The target is a DUF982 domain-containing protein. Its binding site is mostly helical, with hydrophobic side chains lying among charged and polar ones.

Target sequence: MMKRDPFDPKDLILESYRIEGITEGECRSIFLDWALSLPDSEDTQGAVAKLLGLYAAENPDHPMTKVLSEAQQAAARPKRRGGWRSRPRDLQ

The binder is a nanobody, which starts as: QLQLVESGGGLVQAGGSLRLSCTASGSAYYMGWFRQGPGKEREFVAVISVEEGYIYYVDSVKGRFTISRDNAKNTLYLQMNSLKSEDTAVYYCAALTLDYDINSYWGKGTRVTVSS

The predicted pose of the binder on its target:
Amino acid sequence: MMKRDPFDPKDLILESYRIEGITEGECRSIFLDWALSLPDSEDTQGAVAKLLGLYAAENPDHPMTKVLSEAQQAAARPKRRGGWRSRPRDLQ
Amino acid sequence: QLQLVESGGGLVQAGGSLRLSCTASGSAYYMGWFRQGPGKEREFVAVISVEEGYIYYVDSVKGRFTISRDNAKNTLYLQMNSLKSEDTAVYYCAALTLDYDINSYWGKGTRVTVSS
């Protein structure tokens, strides 16, 4: 009997590695479904790290590995808080 | 703390249409819709990546529902056409941010009832 990992409910990430010929676009769609479906009790960034630990070494060039790595890198980037689309004034 | 406010739910006859809206209080990288029908667990409906515009739907709504976003208004939409009784649910707006961590946010939901 296989137990589901709590950081991959419904085995969405696991199944993406099993699909022959899966595309990067399909992997991005599956990642978005996974991330938004993860239970509130789970640490999503921690879950990404665990999934990379499970799959990346055996699947270094797989499109889902690229998607997970991209999300991990984007989450680590500093971002200014406050209004989005703030612009410099054209007067000084 | 990102805030999400849904609107547009209501009572509609089968075959009809509704448009749901979700206004966010700030930036998100991904936004989407989930729903919870009577006696069921919450399920995925649709998602959009805000910057890249990638879109994905659950199979049961493909061809009937359209997710879209107005970046200037920071508002997410779900156009629901050809509604069926099994679409009856509370619809929740959801968002994912990638600021320093990956965080999920949920709205309070808007009820959609499809009568036959």
């Amino acid at each position: 009997m296989m137990k589901r990992d709590p950081f991959d409910p419904k085995d969405l990430i696991l199944e993406s590695y099993r699909i022959e010929g899966i595309t990067e676009g399909e992997c991005r769609s599956i990642f978005l479904d996974w991330a938004l479906s993860l239970p509130d009790s789970e640490d999503t960034q921690g879950a990404v790290a665990k999934l990379l630990g499970l799959y990346a070494a055996e699947n270094p060039d797989h499109p889902m590995t690229k998607v997970l790595s991209e999300a991990q890198q984007a989450a680590a980037r500093p971002k200014r808080r406050g209004g989005w689309r703030s612009r410099p004034r054209d007067l000084q | 703390q990102l805030q999400l406010v849904e609107s547009g739910g209501g009572l509609v006859q089968a075959g009809g249409s509704l448009r749901l809206s979700c206004t966010a209080s700030g930036s998100a990288y991904y936004m989407g819709w989930f729903r919870q029908g009577p006696g069921k667990e919450r399920e995925f409906v649709a998602v959009i990546s805000v910057e890249e515009g990638y879109i994905y739907y659950v199979d049961s709504v493909k061809g009937r529902f359209t997710i879209s976003r107005d970046n200037a208004k920071n508002t997410l939409y779900l156009q629901m056409n050809s509604l069926k009784s099994e679409d009856t649910a509370v619809y929740y707006c959801a968002a994912l941010t990638l600021d320093y961590d990956i965080n999920s946010y949920w709205g309070k939901g808007t009820r959609v009832t499809v009568s036959s």

Residues are numbered sequentially along each chain, not by an antibody scheme. Every structure and effect described here is a model's prediction, plausible but unverified by experiment.

Q: Binder D101, in the third binding loop (CDR3), lies near the target's like-charged D43. True or false: D101->N is predicted to favor binding relative to the starting design.

A: False; predicted binding is about the same. N101 only grazes target Q45 and A75, and removing the charge seems to gain little. The starting design stays.

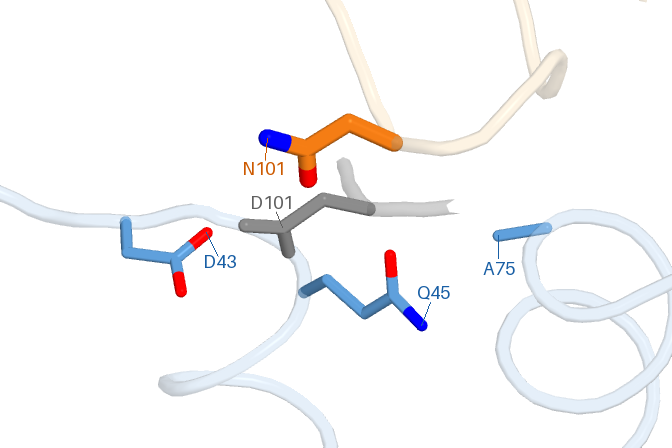
D101->N beside target D43, Q45 and A75, with the old side chain gray, the new one orange and target residues blue. Only one of the repeated predictions is pictured each time, with dashes for its possible hydrogen bonds; the text goes by what most predictions agree on, which may be fewer bonds.

Q: In CDR3, D99 brushes target A75, while I102 rests against target T44, Q45 and A75. Which better describes the mutant with D99->E and I102->L: a stronger predicted binder, or a weaker one?

A: Neither, so it is set aside. The binder shifts, E99 skims target K79, G83 and W84, and L102 contacts T44, adding a hydrogen bond from its own backbone. Lost packing may offset that bond.

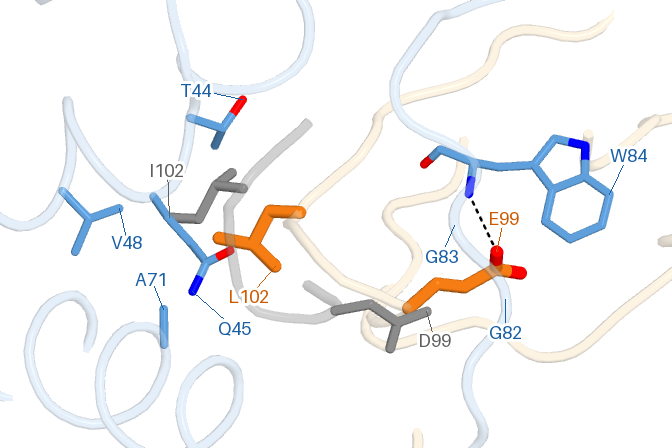
I102->L and D99->E with target T44, Q45, V48, A71, G82, G83 and W84.

Q: Binder S27, in CDR1, grazes target W84, and binder Y100 shares a backbone hydrogen bond with target A75. Should S27->V with Y100->M be avoided?

A: Not necessarily; the pair is predicted to be neutral, though it is not kept. In a shifted pose, V27 has no lasting contact, while M100 meets target P78 and retains the bond, which needs no particular side chain.

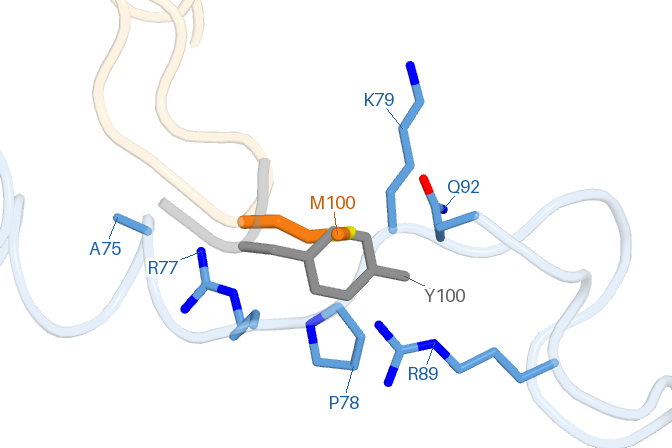
Y100->M with target A75, R77, P78, K79, R89 and Q92.

Q: Binder A94, at the base of CDR3, sits against target L36, and binder D99 brushes target A75. Could A94->Y with D99->T boost affinity?

A: No, predicted binding falls, and the mutant cannot be placed reliably. Tyrosine may be too bulky beside L36, but either mutation could be responsible.

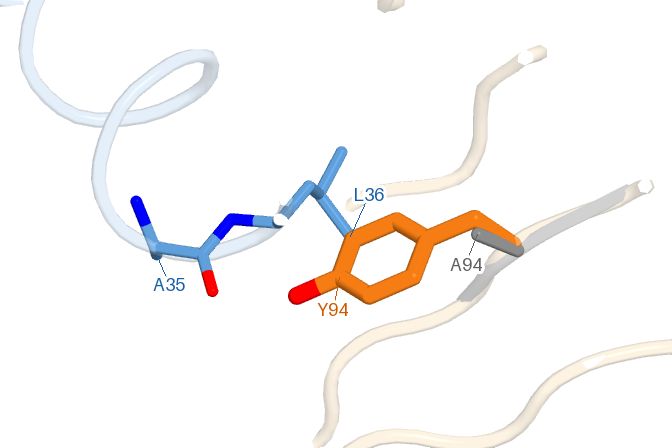
A94->Y, laid onto the earlier design's pose, with target A35 and L36.

Q: L96 in CDR3 leans on target A35. Weaker or stronger: the binder with L96->W?

A: Weaker, the model predicts. No dependable pose emerges, so crowding by the large indole ring is only a guess.

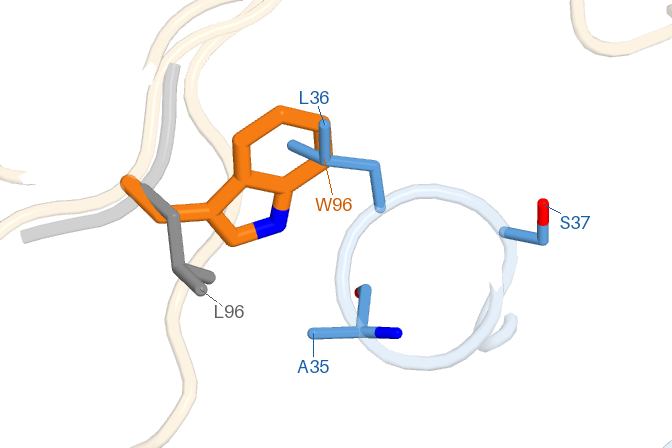
L96->W, laid onto the earlier design's pose, with target A35, L36 and S37.

Q: Binder S49, in CDR2, has no stable contact, while binder I102 touches target T44, Q45 and A75. True or false: S49->W with I102->L would favor binding.

A: False; computed binding stays about level, and the starting design remains. The binder moves, W49 reaches target R28 and E70, and L102 holds only T44. New contacts elsewhere, including binder Y56 with target E26, bring no net benefit.

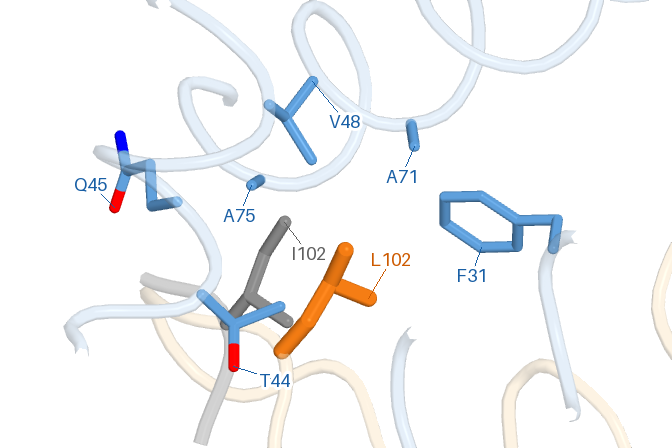
I102->L with target F31, T44, Q45, V48, A71 and A75.

Q: Binder D101 neighbors target D43. Which better describes the D101->E mutant: a stronger binder than the best design so far, or a weaker one?

A: Neither; it is predicted to bind equivalently and is not kept. The pose changes, and E101 skims target Q45 and A75. Charge here again seems unimportant.

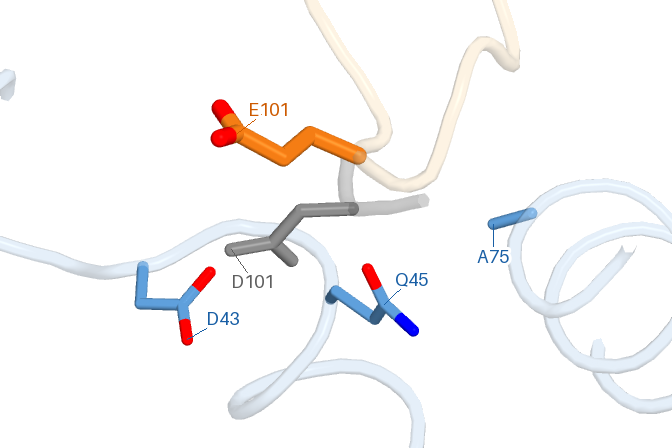
D101->E with target D43, Q45 and A75.

Q: Neither S49 in CDR2 nor N103 in CDR3 touches the target consistently. Should S49->L with N103->K be avoided?

A: No, the pair boosts predicted binding and becomes the best design so far. The binder resettles, bringing its L49, Y54 and Y56 against target R28, E24 and E26, respectively. Leucine may suit the hydrocarbon stretch of arginine, although K103, still without a steady partner, could contribute indirectly.

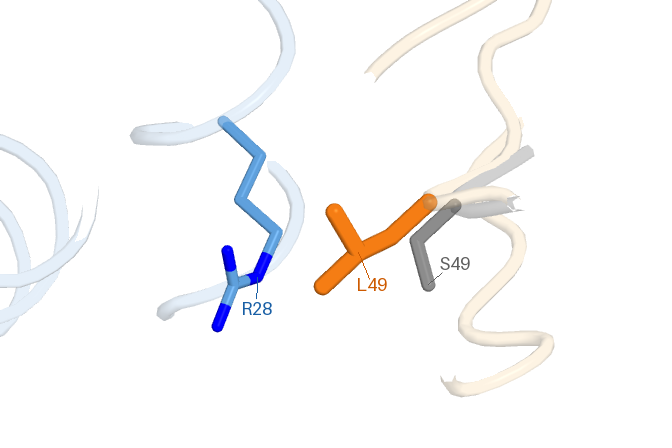
S49->L with target R28, the old binder laid onto the new pose.

Q: Y54 in CDR2 lies against target E24, G25 and R28 and hydrogen-bonds to the G25 backbone, while binder D101 remains near target D43. Could Y54->F with D101->G boost affinity?

A: Yes, predicted binding improves, and both mutations are carried forward. F54 still covers G25 and R28, and G101 grazes target Q45. Binder I102 gains target A71, while binder Y100 loses its bond to target A75. The hydroxyl looks dispensable, and glycine may relax the loop, but their effects cannot be separated.

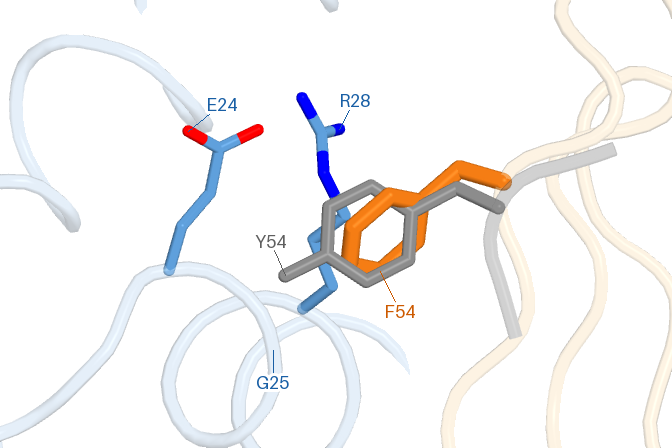
Y54->F with target E24, G25 and R28.

Q: Binder F54 now covers target G25 and R28, and binder G101 grazes target Q45. Weaker or stronger: the binder with F54->Y and G101->A?

A: Weaker, by prediction. Y54 regains its hydrogen bond to G25, and A101 brushes target Q45 and A75. The cost may come from taking the hydroxyl out of water, losing glycine's flexibility, or both.

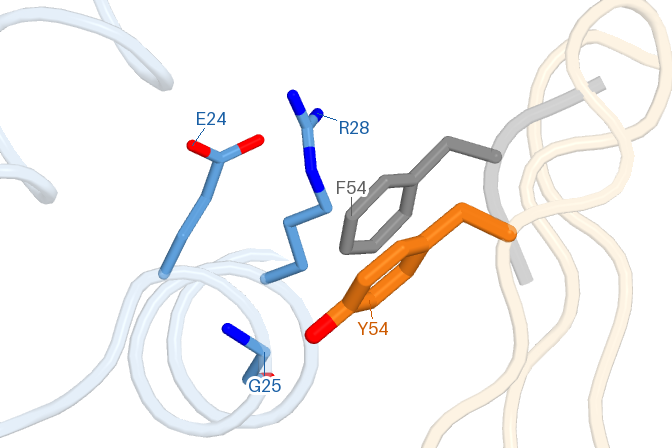
F54->Y with target E24, G25 and R28.

Q: Y30 in CDR1 lies against target R28 and F31, hydrogen-bonding to R28, while framework residue V47 touches target L32. True or false: Y30->F with V47->I would favor binding.

A: False; predicted binding drops sharply. Both residues keep their packing partners, but the hydrogen bond disappears, and a new salt bridge from binder R42 to target D33 does not compensate. The missing hydroxyl is a plausible cause, as is isoleucine's extra bulk.

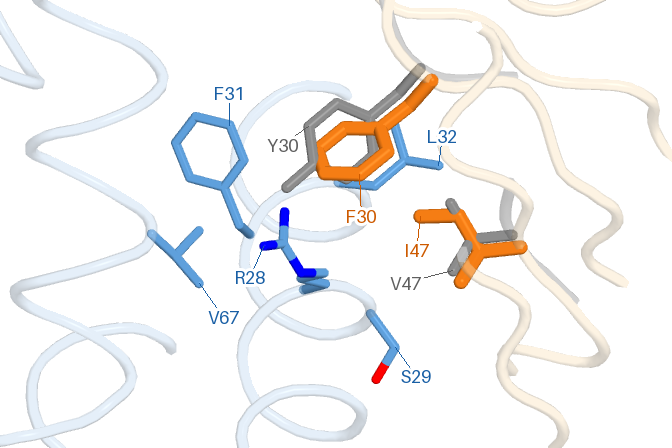
Y30->F and V47->I with target R28, S29, F31, L32 and V67.

Q: E51 in CDR2 skims target K79, and S104 in CDR3 rests on target L36. Which better describes the mutant with E51->Q and S104->F: a stronger binder, or a weaker one?

A: A much weaker one in the model, with no reliable placement. Phenylalanine may not fit beside L36, though an effect of E51->Q cannot be excluded.

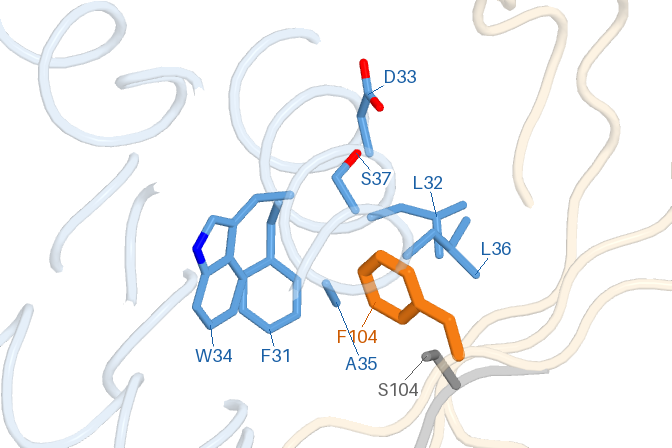
S104->F, laid onto the earlier design's pose, with target residues F31 through S37.

Q: Binder Y30 engages target R28 and F31. Should Y30->S be avoided?

A: Yes, computed binding falls steeply. The binder shifts, and S30 merely brushes target L32. A hydroxyl apparently cannot do this job without the ring's reach and surface.

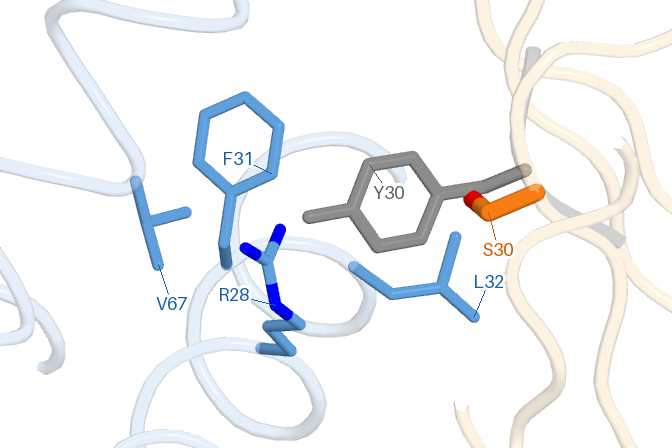
Y30->S with target R28, F31, L32 and V67.

Q: In the best design so far, binder L49 touches target R28 only lightly. Could L49->E boost affinity?

A: No, it is expected to reduce binding. Despite their opposite charges, E49 forms no salt bridge with R28, and binder F54 loses target G25. A charge without a good partner may unsettle this patch.

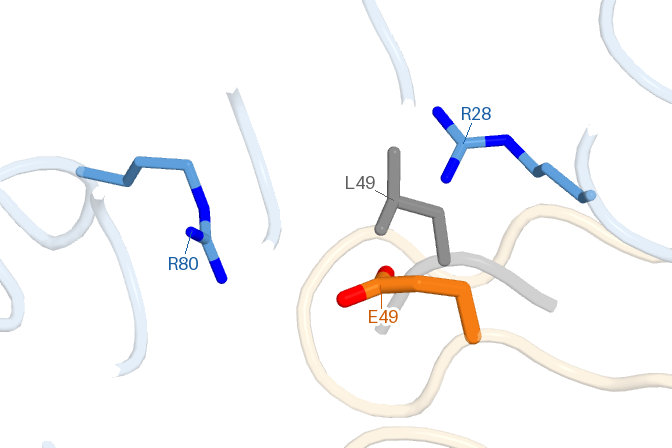
L49->E with target R28 and R80.

Q: Binder F54 rests on target G25 and R28. Weaker or stronger: the binder with F54->N?

A: Far weaker, the model predicts. N54 finds no stable contact, the binder moves, and its L98 leaves target A75. A small polar amide probably cannot replace the ring's packing.

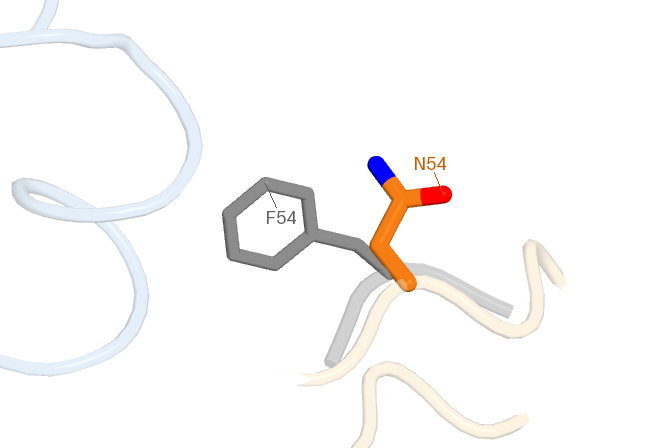
F54->N, the old binder laid onto the new pose, with no target residue close enough to draw.

Q: True or false: F54->L, replacing the same ring over target G25 and R28, would favor binding.

A: False; it lowers predicted binding. L54 also lacks a lasting contact, suggesting that hydrophobicity alone is insufficient. A flat ring may fit better over the surface that glycine leaves open on a helix.

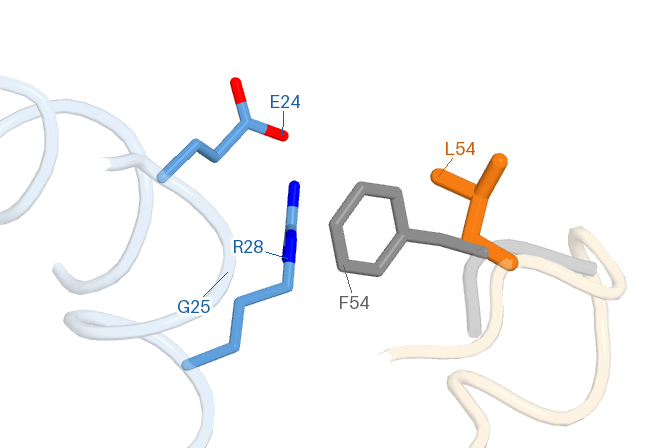
F54->L with target E24, G25 and R28.

Q: Binder I102 now contacts target T44, A71 and A75. Which better describes the I102->L mutant: a stronger binder than the best design so far, or a weaker one?

A: A much stronger one by prediction, and it is kept. In a shifted pose, L102 nestles against T44 and A75, and its backbone hydrogen-bonds to T44. Binder G101 gains a backbone-to-backbone bond with target Q45, though binder L96 loses target L32. Both earlier mutants containing I102->L are neutral, so the benefit may depend on mutations adopted since, perhaps D101->G, or be masked there by the accompanying changes.

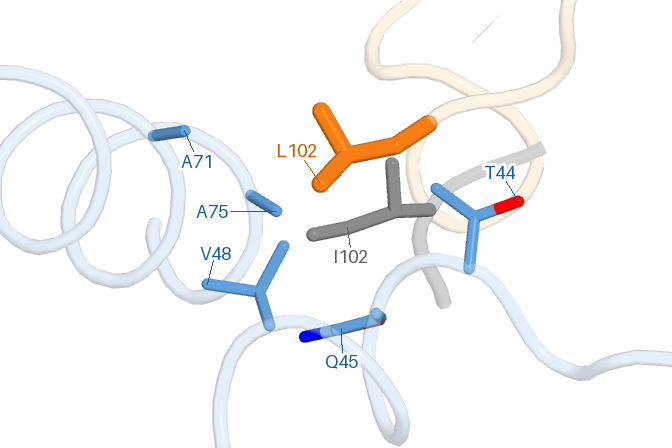
I102->L with target T44, Q45, V48, A71 and A75.

The best design overall carries S49->L, Y54->F, D101->G, I102->L and N103->K. Its interface is modelled with confidence, and it is predicted to bind far better than the start.

Final sequence: QLQLVESGGGLVQAGGSLRLSCTASGSAYYMGWFRQGPGKEREFVAVILVEEGFIYYVDSVKGRFTISRDNAKNTLYLQMNSLKSEDTAVYYCAALTLDYGLKSYWGKGTRVTVSS

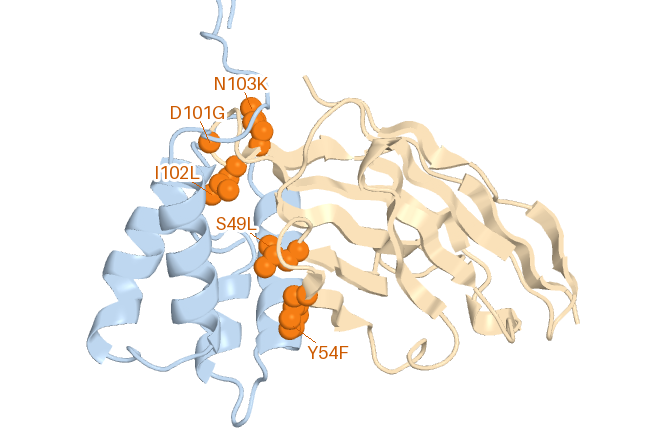
The final complex, with the target pale blue, the binder pale orange and side chains that differ from the start as orange spheres.

The predictions favor a binder with two aromatic rings around target R28: tyrosine at position 30, which hydrogen-bonds to it and covers target F31 and L32, and phenylalanine at 54, which also lies over target G25. Nearby, at binder position 49, they prefer leucine to glutamate. In CDR3 they favor G101 with L102, whose backbones bond to target Q45 and T44.

Between these patches, binder F34, V47, A94, L96, S104 and W106 cover the hydrophobic face formed by target F31, L32, A35 and L36. The predictions argue against bulky rings at binder positions 94, 96 and 104, although only 96 is tested alone. They also discourage removing the ring at 30 or 54, or assuming that an opposite charge or an extra hydrogen bond must help.